Shaping a nanobody against an ArnR1-like winged helix-turn-helix protein

The starting design was a nanobody of 113 residues, and it had no position on its target that could be predicted with confidence. That target was an ArnR1-like winged helix-turn-helix domain-containing protein, or possibly one domain of it.

Target sequence: MVLVKHYRSRIRIYFEILETIRLEGRAPPTHILYRANLSHERLQRYLAELKQVGAIEELVEDGRRWYRLTAKGANLLAALRRVIEFMEALGLPC

Starting nanobody: QVQLQESGGGLVQAGGSLRLSCAASGNISNLFFMGWYRQAPGKEREFVAAIFVLNFTVYADSVKGRFTISRDNAKNTVYLQMNSLKPEDTAVYYCASQSKKYWGQGTQVTVSS

All structures and binding outcomes here were computed by a model, not measured. Residues are numbered sequentially along each chain, without an antibody numbering scheme, and every change was made to the binder.

The first trial combined L54K in CDR2 with S99R in CDR3, and the variant underperformed the start in silico. Both changes added positive charge, but with neither design settling on the target, no contact explained the decline.

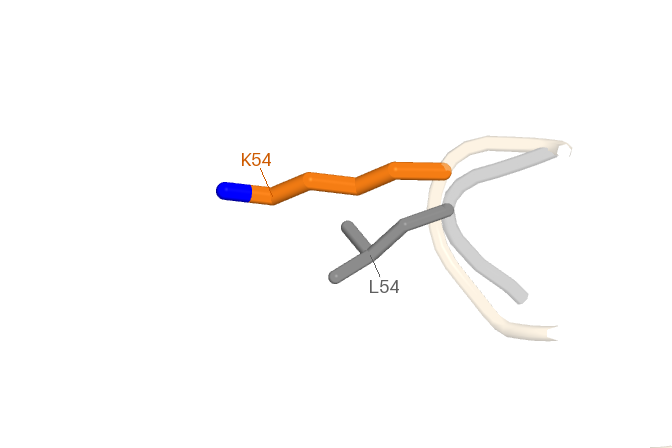
L54K, with the old binder laid onto the new pose and no target residue near enough to draw; close-ups show old side chains in gray, new ones in orange and target residues in blue. Each close-up shows one of several predicted models, with close polar atoms joined by dashes; the text goes by what most predictions agree on, which may be fewer bonds.

Trial 2 paired F33V in CDR1 with F56R in CDR2 and was predicted to bind worse. Two aromatic rings were lost at once, and the placement stayed uncertain, so neither change could be singled out.

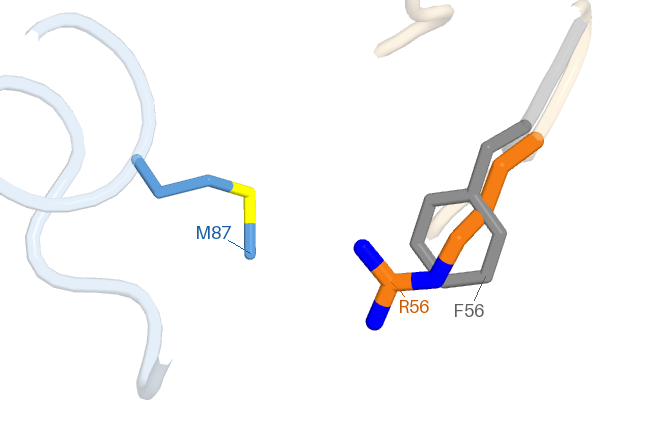
F56R near target Met87, with the old binder laid onto the new pose.

F33A, in trial 3, was also inferior by the score. Alanine removed most of a large nonpolar side chain, which may have mattered, though there were no reliable contacts to check.

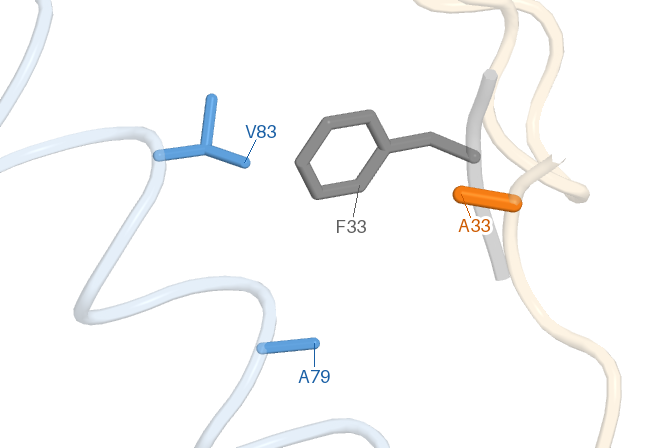
F33A with target Ala79 and Val83.

Trial 4 tried L54F, which performed about like the start in silico. One hydrophobic residue replaced another, and the binding position remained unresolved.

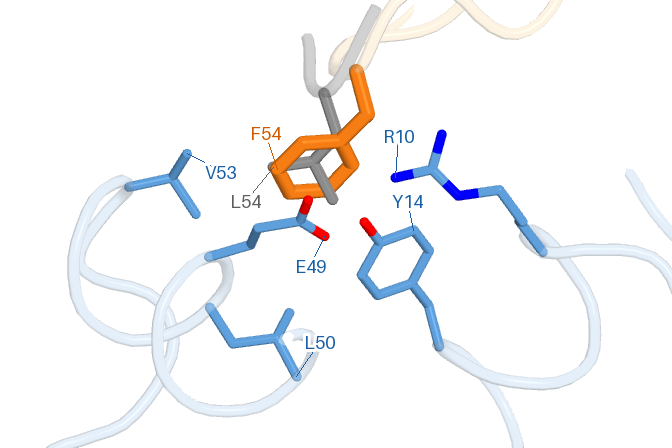
L54F with target Arg10, Tyr14, Glu49, Leu50 and Val53.

With F32L in CDR1, trial 5 was predicted to bind worse. Leucine kept the nonpolar character without the ring, but again no dependable structure showed why that hurt. The start remained the running best.

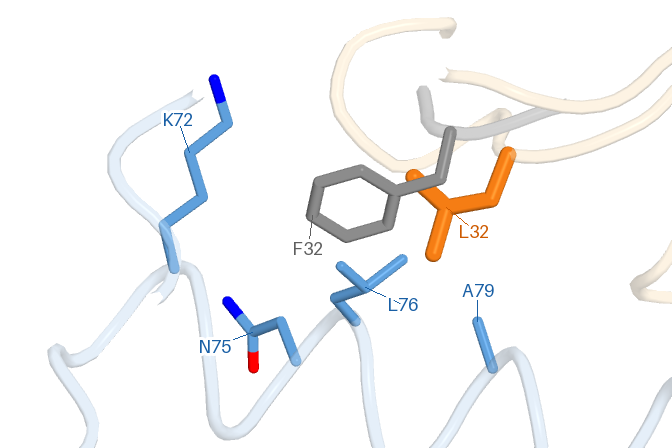
F32L with target Lys72, Asn75, Leu76 and Ala79.

Trial 6 brought together F56Y and V58I, both in CDR2, and far outperformed the start in silico. The nanobody now had a well-defined position. Its Tyr56 lay against target Ser9, Arg10 and Ile11, and its Ile58 against target Met87. Tyrosine plausibly suited a patch that mixes polar and nonpolar groups, while isoleucine offered the methionine a little more hydrocarbon. The credit belonged to the pair, and both were carried forward.

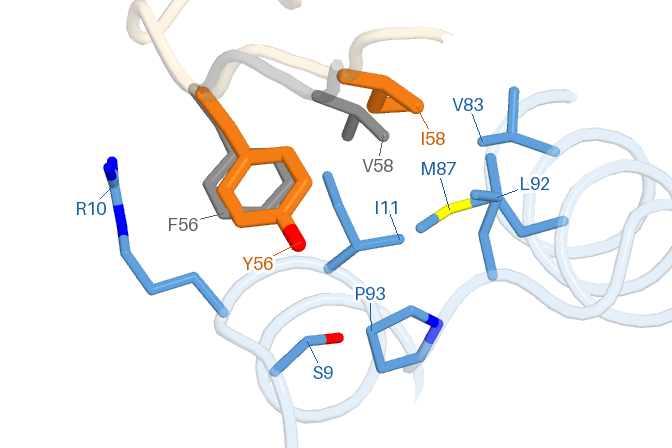
F56Y and V58I with target residues including Ser9, Arg10, Ile11 and Met87.

Trial 7 made the change F33M, and the result was far inferior to the new running best by the score. Binder Phe33 had rested on target Ile11, Leu80 and Val83, and with methionine the complex lost its definition. In this arrangement, a flexible chain apparently could not replace a rigid ring.

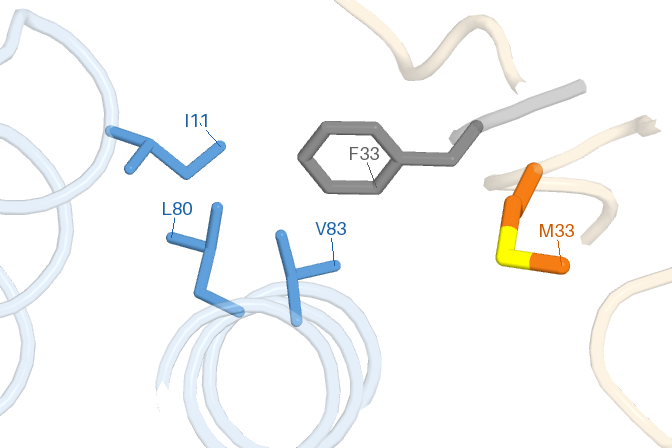
F33M with target Ile11, Leu80 and Val83.

F32Y, in trial 8, was predicted to bind much worse. Binder Phe32 had touched target Lys72, Asn75 and Leu76, whereas the tyrosine variant could not be placed reliably. Perhaps the added hydroxyl was hard to accommodate with the loop sitting as it did.

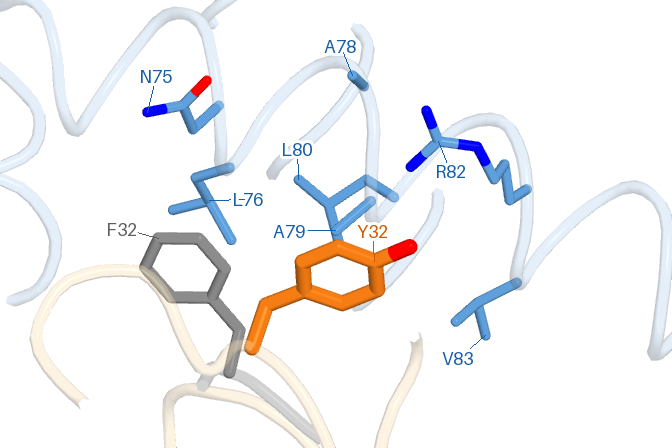
F32Y laid onto the earlier design's pose, with target residues including Asn75, Leu76 and Ala79.

Trial 9 joined F32Y to N55D in CDR2 and underperformed badly in silico. Binder Asn55 had only grazed target Arg10. An aspartate might in principle pair with that arginine, but no clear interface emerged, and F32Y alone had already caused a large drop.

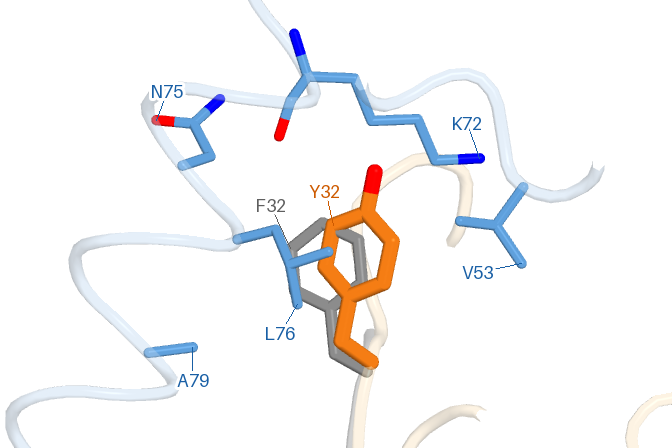
F32Y from trial 9 laid onto the earlier design's pose, with target Val53, Lys72, Asn75, Leu76 and Ala79.

In trial 10, F32Y with I58V was far inferior by the score. Valine shortened the side chain that had met target Met87, and the placement became uncertain. Because F32Y was present, this could not establish the worth of binder Ile58.

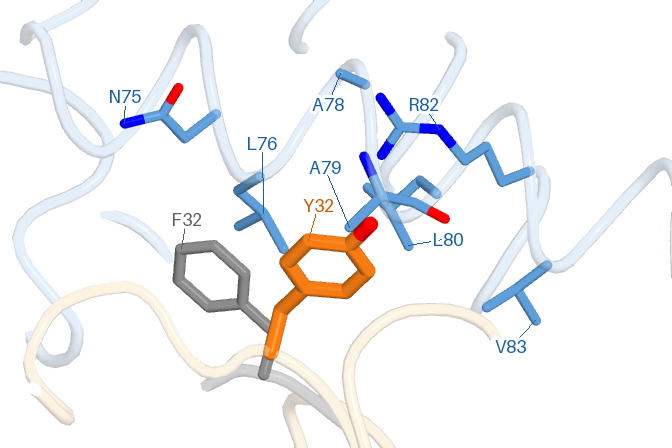
F32Y from trial 10 laid onto the earlier design's pose, with target residues including Asn75, Leu76 and Ala79.

F33P and I58L made up trial 11, which was predicted to bind far worse. Proline removed the ring from target Ile11, Leu80 and Val83 and constrained the backbone, while leucine altered the shape facing target Met87. Either could have unsettled the complex. The trial 6 design remained the running best.

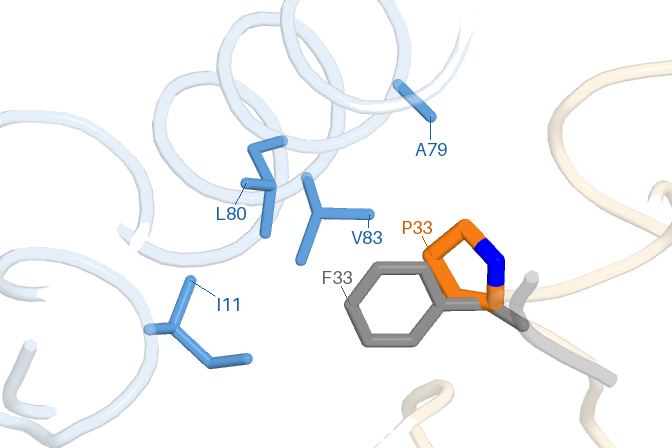
F33P laid onto the earlier design's pose, with target Ile11, Ala79, Leu80 and Val83.

Trial 12 introduced F52V in CDR2, and it outperformed the running best in silico. Binder Phe52 had contacted target Ile11, Tyr14, Leu76 and Leu80, while the smaller valine met only Val83. The whole nanobody shifted. Its Asn30 let go of target Asn75, and its Phe32 left target Lys72 and Asn75 and gained Ala79, Arg82 and Val83. The bulky ring had probably held the binder in a less favorable position, despite its broad contact. F52V was kept.

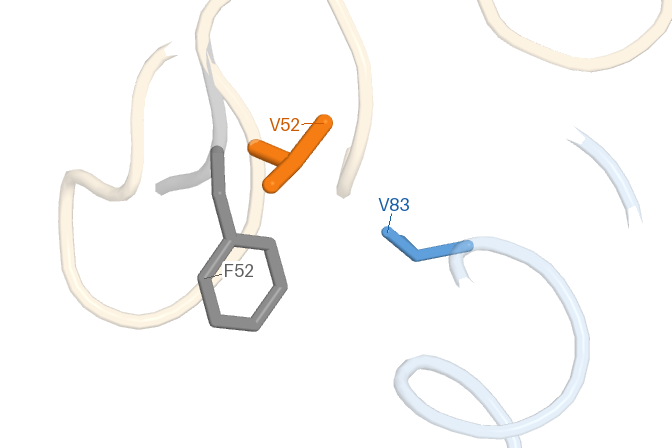
F52V with target Val83, the old binder laid onto the new pose.

Trial 13 returned to F32Y, and this time the variant was predicted to bind better. The tyrosine kept phenylalanine's contacts with target Ala79 and Arg82 but lost Val83, so the contacts alone did not explain the gain. The hydroxyl may have been more comfortable in the shifted position, near the arginine. The same change had given opposite results before and after F52V, and now it joined the running best.

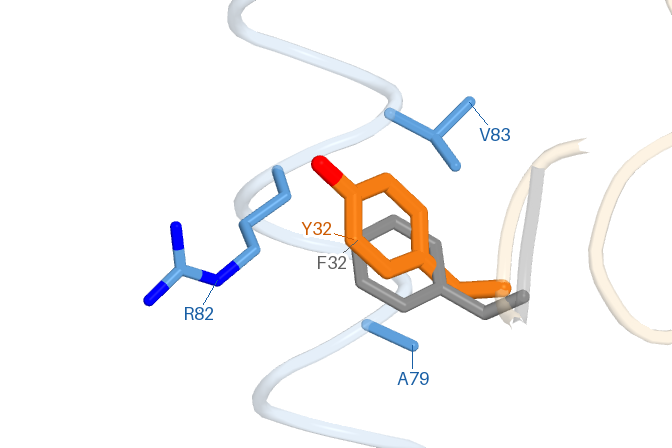
F32Y with target Ala79, Arg82 and Val83.

L54E, in trial 14, was far inferior by the score. Binder Leu54 had nestled against the target's Tyr14, Val53 and Leu76, and glutamate left no trustworthy complex. Putting a charge into that hydrophobic patch was the likely cost.

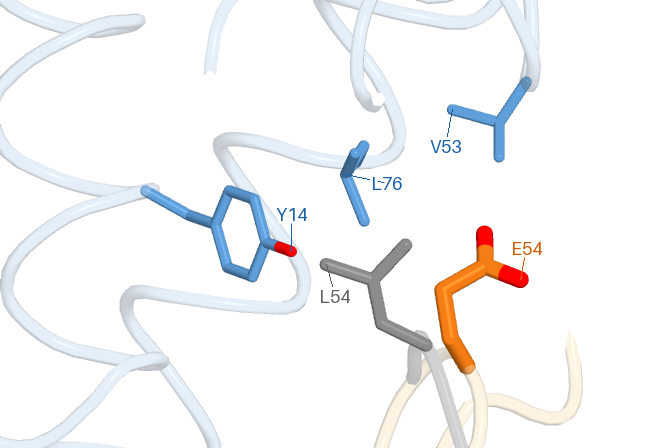
L54E laid onto the earlier design's pose, with target Tyr14, Val53 and Leu76.

Trial 15 revisited F33M, which came out about level with the running best in silico. By now binder Phe33 touched only target Phe86, and methionine reached both Phe86 and Val83. The ring seemed less critical here than in its surroundings of trial 7, but phenylalanine stayed.

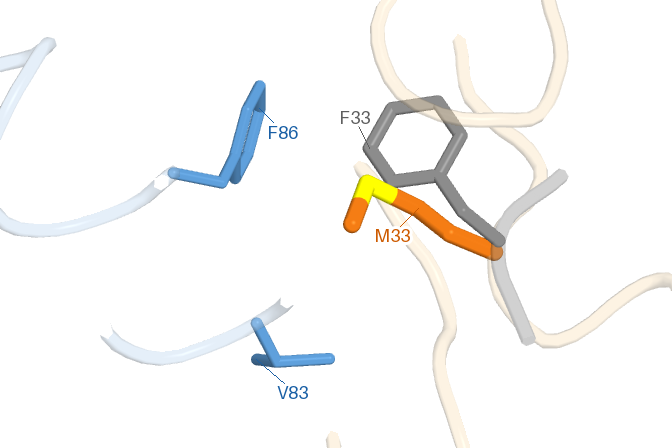
F33M with target Val83 and Phe86.

With V52A, trial 16 was predicted to bind worse. Alanine still touched target Val83, and binder Tyr56 even gained a contact with target Ser9. Presumably alanine filled the space less well, which would make valine a good compromise between too much bulk and too little. Val52 was retained.

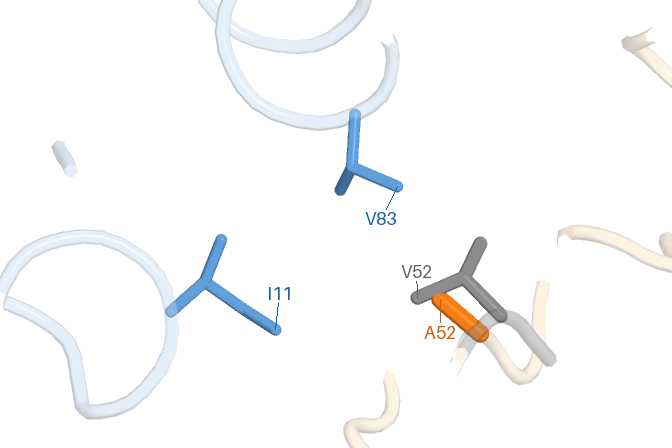
V52A with target Ile11 and Val83.

Y32R, in trial 17, underperformed by a wide margin in silico. Binder Tyr32 had lain on target Ala79 and Arg82, and the arginine variant had no secure position. Losing the flat ring and bringing a positive charge near Arg82 could both have contributed.

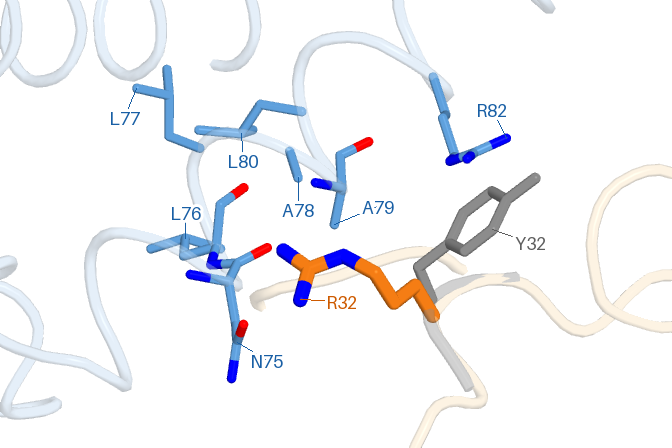
Y32R laid onto the earlier design's pose, with target residues including Leu76, Ala79 and Arg82.

Trial 18 tested L31I in CDR1, and the variant was predicted to bind about as well as the running best. Neither side chain made lasting contact with the target, which fitted the neutral result. Leucine stayed.

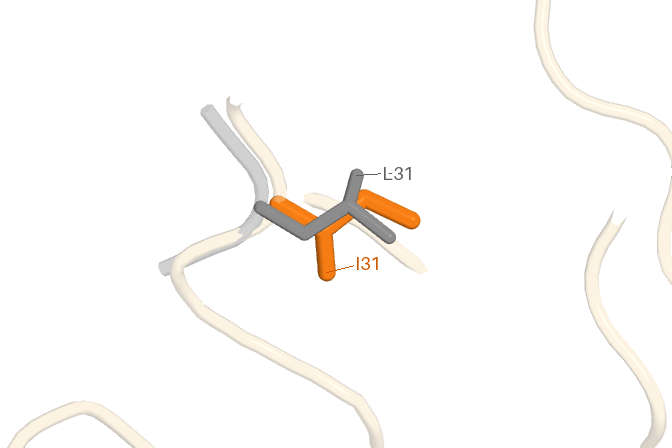
L31I, with no target residue near enough to draw.

The best design overall was the one from trial 13, carrying F32Y, F52V, F56Y and V58I. It was predicted to bind far better than the start, through a confidently modelled interface.

Final nanobody: QVQLQESGGGLVQAGGSLRLSCAASGNISNLYFMGWYRQAPGKEREFVAAIVVLNYTIYADSVKGRFTISRDNAKNTVYLQMNSLKPEDTAVYYCASQSKKYWGQGTQVTVSS

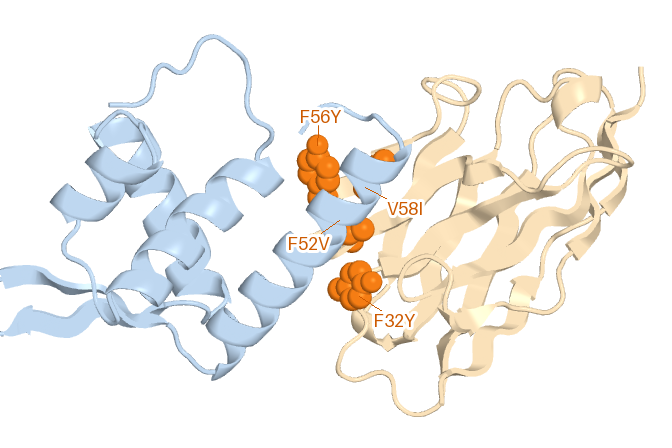
The final complex, with the target in pale blue, the binder in pale orange and the side chains that differ from the start as orange spheres.

What this target wanted, according to the predictions, was well-fitted nonpolar and aromatic side chains on a largely helical, hydrophobic surface. CDR2 supplied most of them. Binder Val52 met target Val83, binder Val53 met target Leu76 and Leu80, and binder Leu54 covered target Tyr14, Val53 and Leu76. Binder Tyr56 spanned target Arg10, Ile11 and Met87, with binder Ile58 on target Phe86 and Met87. From CDR1, Tyr32 lay on target Ala79 and Arg82, and Phe33 on target Phe86. The binder's framework Phe47, which like its Val53 was never varied, contacted target Phe86 and Leu90.

The predictions favored a modest branched side chain at binder position 52, a hydrophobic one at 54, and tyrosine at 56 together with isoleucine at 58. Once Val52 was in place, they favored tyrosine at 32 and accepted either phenylalanine or methionine at 33. They argued against glutamate at 54, arginine at 32, and a residue as large as phenylalanine or as small as alanine at 52. They also cautioned against treating any result as permanent, since a shift in how the binder sat changed what its CDR1 side chains needed.